A glutamate on a strand of the target, a cupin-superfamily mannose-6-phosphate isomerase from Actinomycetes, lay cradled by serines from the CDR2 loop of a nanobody binder. Around it were more acidic residues and several valines. All structures and binding effects described here were inferred by computation rather than observed.

Target sequence: MAYYFPGADGVERSFSGVTIRNLIAGPERTVSVAAVNLDGVHPPSISKLSDRAYYIIHGEVEVTVGSETFVASSGDAVFVPKTTRHSLVGKAEYVVVNVPPFDPSAEEAAD

Starting nanobody: EVQLVESGGGVVQPGGSLRLSCAASGFTVGDAIMYWYRQAAGIERELIASISSSGFIAYVDSVKGRFTISRDNSENTMYLQMNSLRAEDTGLYYCAALVRNPGSYSSTRYWGQGTLVTVSS

Here is the predicted structure of the unmutated complex.
């Protein structure tokens, strides 16, 4: 089992204004971790499986969780319970943590 | 009272340019996240650009390289410079602001009334 994950080895994918670099992934772990660059809109979505935490490394973004909207800046954290609609808008670099690990089959687009 | 008033819309040929303005009152534009949205006929309002209080700027891909968001804190006004306009840029352009509620970490979004941009071929 690997314990160290060099950032340069992360697998990248992009959608909308979101570029994701997966660092810790896979169902054999209890948690997943990705680094994200946002430039625009992270569309509203729901995880049916995971609680999700965001930590803002750089930037300042609008974050909506359920019916509440916040401004999240460098050093701030945001918690999104599973089954809760959320979105991010703006320009930022952040880390996203999922517990249990991110599973794309459990993601649902929301209005 | 928070108010946002857009101006600068009009009719322009493809490839042309327009500059939109959003005059704000009831808050300082430098303390808010400011946005431009557009709404084409028959579709929902879409974000096209934002500028944060700290100056972080985001654009959606369809306008990146053609549109420039900016603000002038001394005039309490945000701008959108639109270059290389295309027919698909036709729509109603709204400014919006996300303003922190007093005594809270939460914020409220405010909208302008919109200004019409028509790019005719």
């Amino acid at each position: 089992m690997a314990y160290y994950f060099p950032g340069a080895d992360g697998v990248e994918r992009s959608f909308s204004g979101v570029t994701i670099r997966n660092l810790i992934a896979g169902p054999e772990r209890t948690v997943s971790v990705a680094a994200v660059n946002l430039d625009g809109v992270h569309p509203p979505s729901i995880s049916k499986l995971s609680d999700r935490a965001y930590y803002i490394i750089h930037g300042e973004v609008e974050v909506t969780v359920g019916s509440e909207t916040f401004v999240a800046s460098s050093g701030d954290a945001v918690f999104v319970p599973k089954t809760t609609r959320h979105s991010l808008v703006g320009k930022a670099e952040y880390v996203v943590v999922n517990v249990p690990p991110f599973d794309p089959s459990a993601e649902e687009a929301a209005d | 009272e928070v108010q946002l008033v857009e101006s600068g819309g009009g009719v322009v040929q493809p490839g042309g340019s327009l500059r939109l303005s959003c005059a704000a009152s009831g808050f300082t534009v430098g303390d808010a996240i400011m946005y431009w949205y557009r709404q084409a006929a028959g579709i929902e309002r879409e974000l096209i650009a934002s500028i944060s209080s700290s100056g972080f700027i985001a654009y959606v891909d369809s306008v990146k390289g053609r549109f420039t968001i900016s603000r002038d804190n001394s005039e309490n006004t945000m701008y959108l410079q639109m270059n290389s306009l295309r027919a698909e840029d036709t729509g109603l352009y709204y400014c919006a602001a996300l303003v922190r509620n007093p005594g809270s970490y939460s914020s409220t979004r405010y909208w302008g009334q919109g200004t019409l941009v028509t790019v005719s071929s």

Numbering runs sequentially along each chain, without an antibody scheme. The cradled glutamate was the target's Glu60, while the nearby Glu62 met CDR1 and CDR3. Each mutant was built on and compared with the working design, meaning the best sequence up to that point.

## A58N

The A58N mutant's predicted engagement with the target faded sharply. In CDR2, Ala58 had rested against the target's Asp39, Gly90 and Lys91, but with asparagine no reliable binding arrangement emerged. A methyl group lying against a glycine probably left little room for a larger, polar amide.

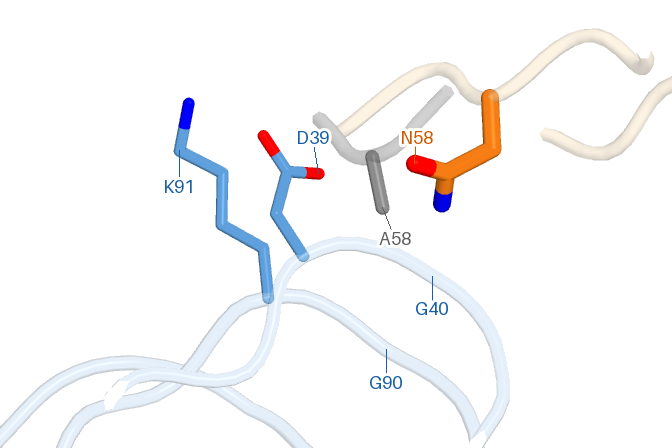
A58N is shown near target Asp39, Gly40, Gly90 and Lys91, with the old side chain gray, the new one orange and target residues blue. Here and below, any dashes link polar atoms that lie close in one sampled model; the text follows the consensus of the predictions, so the two can differ.

## S52H

Applied to the working design, S52H strongly disfavored binding in the model. Ser52 of CDR2 had lain against target Glu60 and hydrogen-bonded to it. The mutant could not be placed with confidence, suggesting that an imidazole ring was too bulky to replace the small hydroxyl.

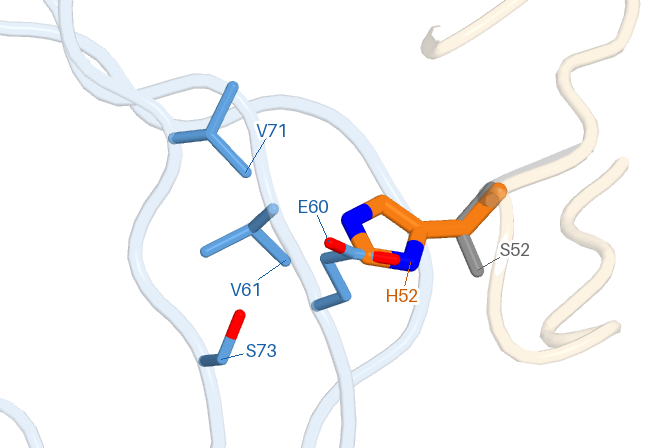
S52H is laid onto the earlier design's pose, beside target Glu60, Val61, Val71 and Ser73.

## F56I

Adding F56I to the binder was expected to make binding far weaker. The CDR2 phenylalanine had covered target Gly59 and Glu60, and without it the complex became uncertain. Isoleucine is also hydrophobic, but its branched shape probably could not lie over the backbone as a flat ring could.

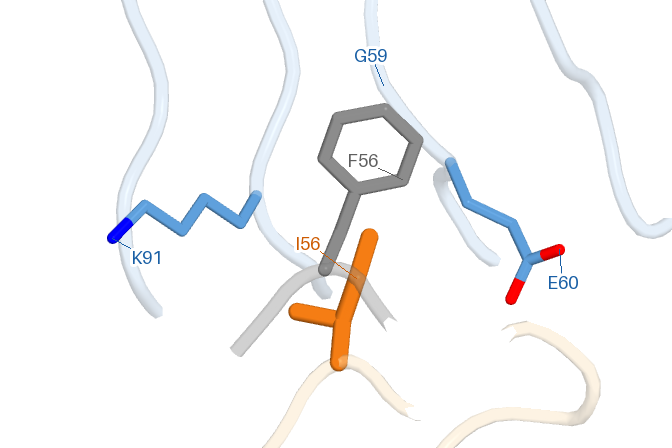
F56I is shown with target Gly59, Glu60 and Lys91.

## Y35W

The Y35W mutant's modelled engagement fell steeply. Tyr35 of CDR1 had hydrogen-bonded to target Glu62, whereas tryptophan gave no dependable complex. Its wider ring, with a differently placed donor, may have been unable to fit and keep that bond.

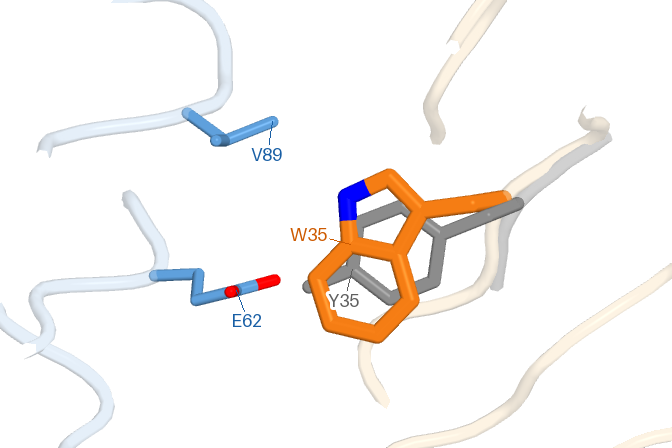
Y35W is overlaid on the earlier pose, near target Glu62 and Val89.

## S54K

On the working design, S54K was predicted to favor binding, and it was carried forward. This CDR2 position kept its backbone hydrogen bond to target Glu60, and lysine added packing against the same residue. Positive charge may also have suited the acidic surroundings, although no salt bridge appeared.

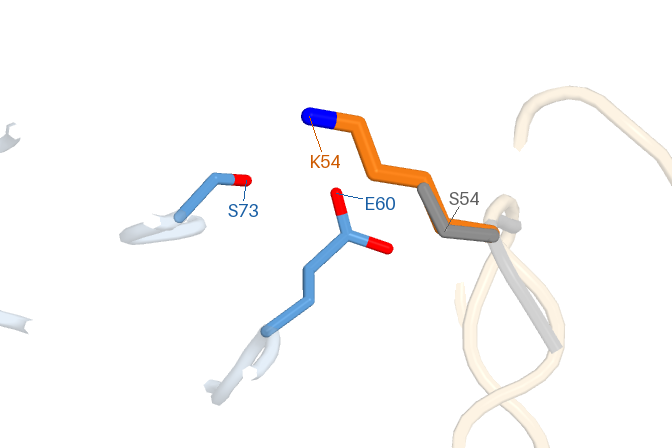
S54K is shown with target Glu60 and Ser73.

## S53P

Adding S53P made computed binding tighter, so it joined the working design. Ser53 in CDR2 had hydrogen-bonded to target Glu60 through both backbone and side chain, while proline simply leaned against it. Elsewhere, binder Leu47 reached target Gly40, binder Lys54 hydrogen-bonded to target Ser73, and the backbone bond from binder Tyr59 to target Asp39 was restored. Proline's rigidity may have held the loop in a shape worth more than the lost bonds.

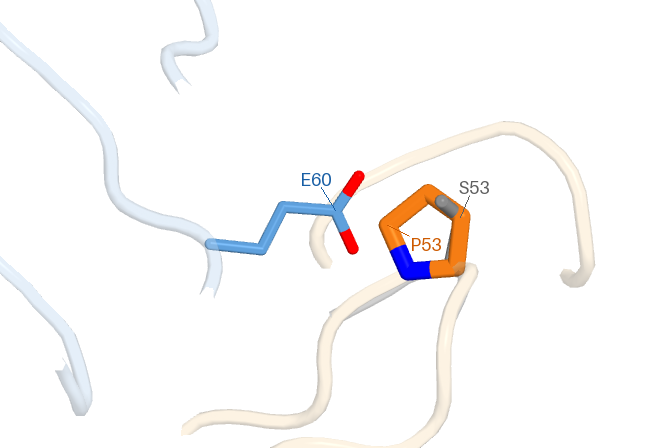
S53P is shown beside target Glu60.

## S107E

Predicted engagement dropped greatly in the S107E mutant. Ser107 of CDR3 had formed a backbone-to-backbone hydrogen bond with target Thr69, and glutamate left no convincing fit. Such pairing draws chains close, so a longer, negative side chain was probably hard to accommodate on this acidic surface.

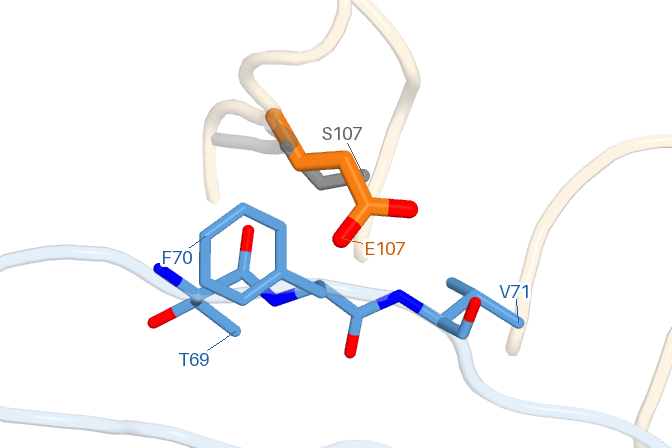
S107E is laid onto the earlier pose, with target Thr69, Phe70 and Val71.

## P53R

Applied to the working design, P53R disfavored predicted binding, and proline stayed. Arginine restored the backbone hydrogen bond to target Glu60, formed a salt bridge with it, and reached target Val71 and Ser73. However, binder Lys54 lost its packing on Glu60 and its bond to Ser73, and binder Leu47 left target Gly40. Arginine's gains apparently came at its neighbor's expense.

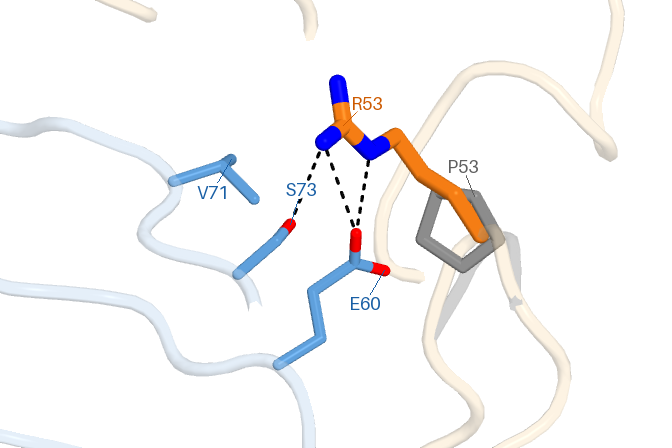
P53R is shown with target Glu60, Val71 and Ser73.

## Y105N

Adding Y105N was expected to leave binding about the same, and it was not kept. Both side chains at this CDR3 position only grazed target Thr69 and Phe70, which probably explained the indifference. Binder Ala58 lost contact with target Lys91 at no evident cost.

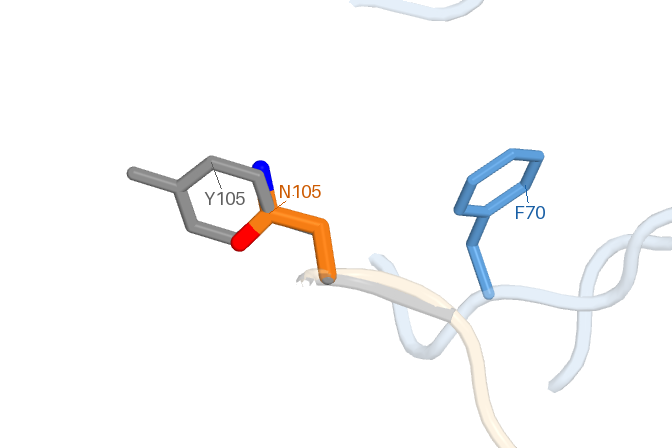
Y105N is shown near target Phe70.

## I33M

The I33M mutant's modelled engagement intensified, and it became the working design. In CDR1, isoleucine had touched target Val61, Glu62 and Val71, while methionine touched only Val71. The contacts that binder Leu47, Lys54 and Tyr59 had gained with S53P also disappeared. The contacts therefore did not explain the improvement.

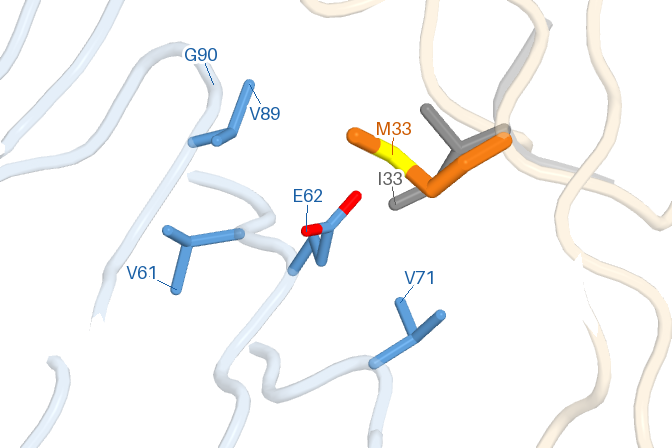
I33M is shown among target Val61, Glu62, Val71, Val89 and Gly90.

## F56Y

In the prediction, F56Y was roughly binding-neutral, so phenylalanine remained. Tyrosine still covered target Gly59 and Glu60, though it missed target His58, which phenylalanine had by then reached. Set beside F56I, this suggested that the flat aromatic ring was the useful feature.

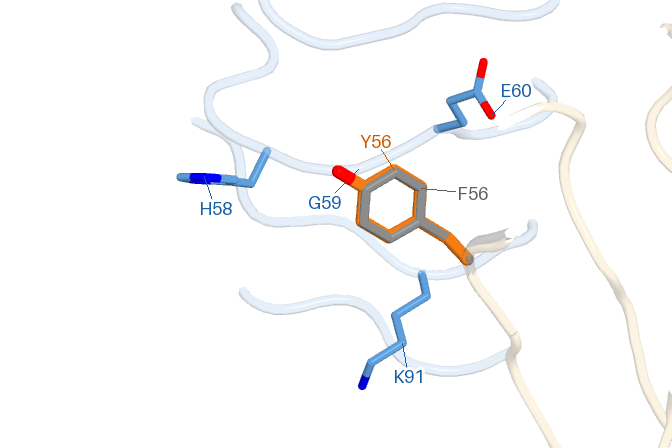
F56Y is shown with target His58, Gly59, Glu60 and Lys91.

## S52T

Adding S52T made computed binding far weaker. Threonine preserved the hydrogen bond and packing with target Glu60, yet binder Leu47 lost target Val41 and binder Ala58 lost target Gly90. As with histidine, size was the likely problem: even an extra methyl group may have shifted the nanobody's seating.

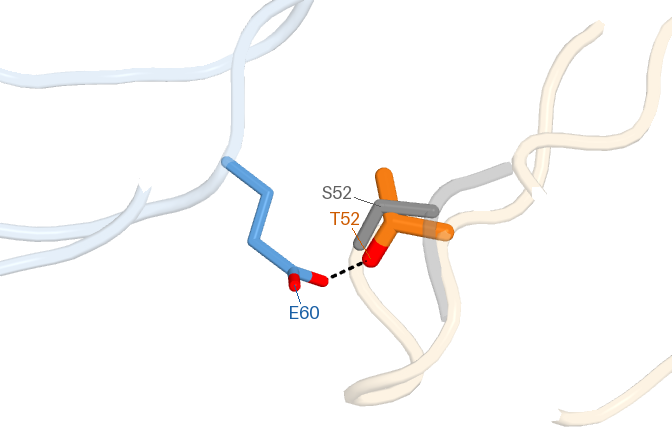
S52T is shown beside target Glu60.

## G55Y

The G55Y mutant's predicted engagement remained about steady, and glycine was retained. Either residue at this CDR2 position merely brushed target Glu60, so the added ring probably lay outside the interface.

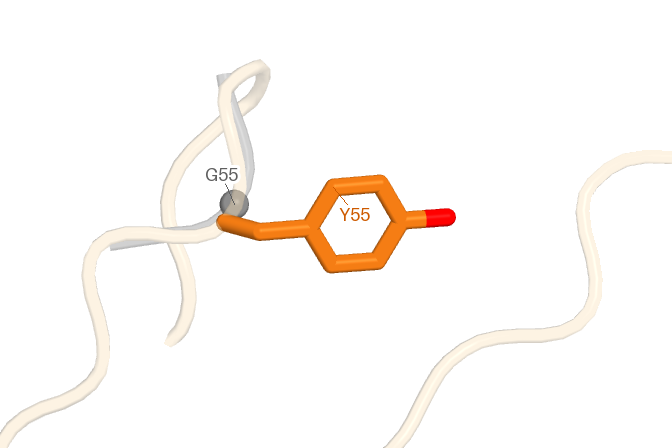
G55Y is shown with no target residue close enough to be drawn.

## S106L

Applied to the working design, S106L favored modelled binding and was kept. In CDR3, serine had rested on target Phe70, whereas leucine lay against target Glu68. Binder Tyr35, Leu47 and Ala58 also gained packing on target Glu62, Gly40 and Asp39, respectively. Leucine may have used the nonpolar stem of Glu68 and helped the wider interface settle.

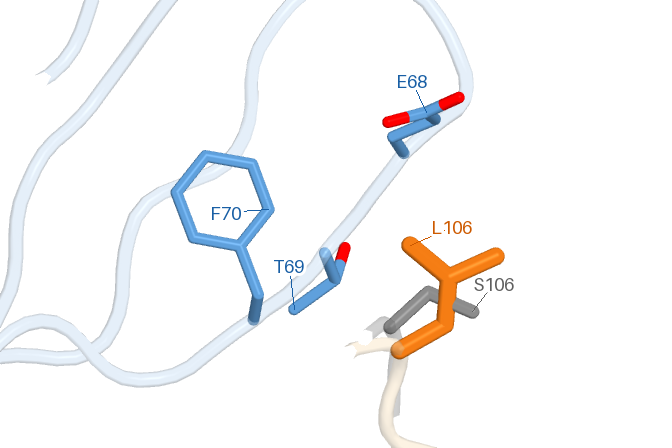
S106L is shown with target Glu68, Thr69 and Phe70.

## F56R

Adding F56R was predicted to make binding weaker. Arginine kept contact with target Gly59 and Lys91, hydrogen-bonded to the latter's backbone, and formed a salt bridge with target Glu93. It gave up the ring's packing on target His58 and Glu60, however. Binder Met33 traded target Val61 for Glu60, while binder Tyr35 and Leu47 lost their recent gains. The new polar bonds apparently could not repay the lost packing.

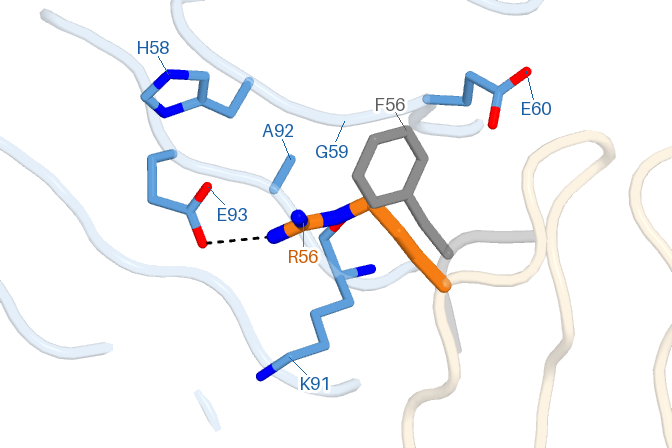
F56R is shown with target His58, Gly59, Glu60, Lys91, Ala92 and Glu93.

## Y35Q

The Y35Q mutant's computed engagement held roughly level, and tyrosine stayed. Glutamine kept the hydrogen bond to target Glu62 but gave up packing there and on target Val89. Binder Leu47 and Pro53 also slipped off target Gly40 and Glu60, respectively. Together with Y35W, this implied that a well-placed donor mattered more than a ring.

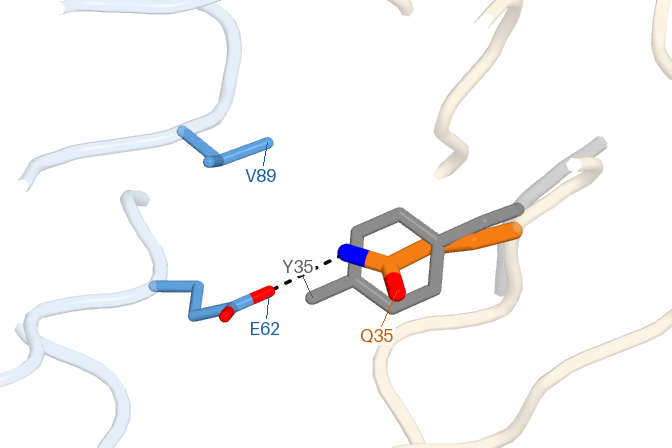
Y35Q is shown with target Glu62 and Val89.

## R109D

On the working design, R109D heavily disfavored predicted binding. Arg109 of CDR3 had formed a salt bridge with target Glu62, and with aspartate no credible complex was found. Reversing the charge presumably turned attraction into repulsion.

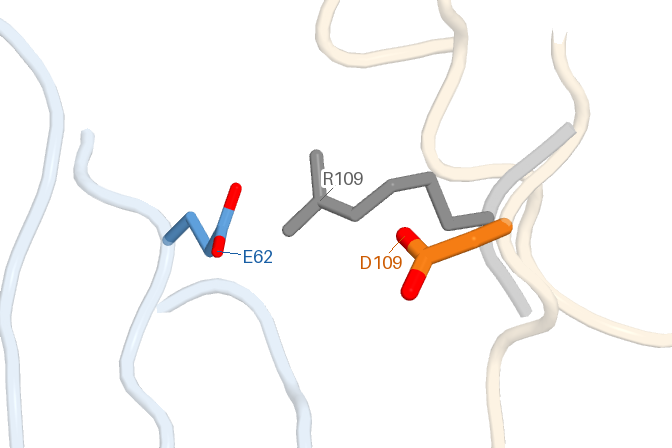
R109D is overlaid on the earlier pose, beside target Glu62.

## What the predictions favored

The best design overall carried I33M+S53P+S54K+S106L. Its predicted binding was far better than that of the starting nanobody, and its interface was modelled with confidence.

Final sequence: EVQLVESGGGVVQPGGSLRLSCAASGFTVGDAMMYWYRQAAGIERELIASISPKGFIAYVDSVKGRFTISRDNSENTMYLQMNSLRAEDTGLYYCAALVRNPGSYLSTRYWGQGTLVTVSS

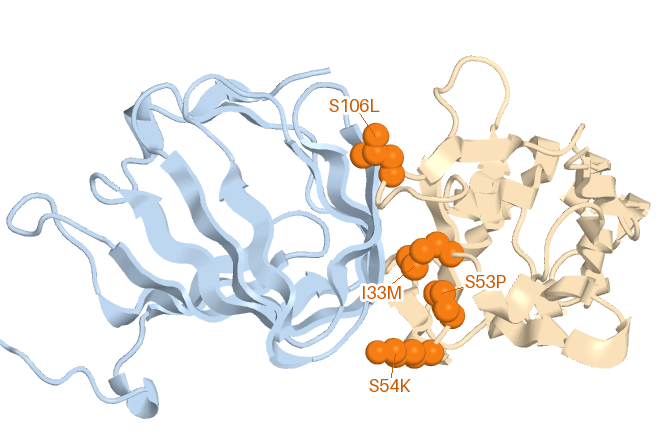
The whole final complex is shown with the target pale blue, the binder pale orange, and side chains that differ from the start as orange spheres.

Around target Glu60, the predictions favored a closely fitted CDR2, with a small serine at 52, proline at 53, lysine at 54 and a flat ring, phenylalanine or tyrosine, at 56. Target Glu62 was best met by a hydrogen-bond donor at binder position 35, tyrosine or glutamine, and by a positive arginine at 109.

On one flank, the binder's small Ala58, the Tyr59 backbone and a salt bridge from Lys64 held target Asp39, while framework Leu47 covered target Gly40 and Val41. On the other, binder Ser107 paired backbones with target Thr69, supported by binder Leu98. Nonpolar side chains were preferred at binder positions 33 and 106: methionine by the target's valines and leucine against its Glu68. Binder positions 55 and 105 tolerated the substitutions tried.

The predictions argued against extra bulk at binder positions 52 and 58, tryptophan at 35, arginine at 53, loss of the ring at 56, and acidic residues at 107 or 109. Although the site was acidic, they favored a close fit over new salt bridges that cost existing packing.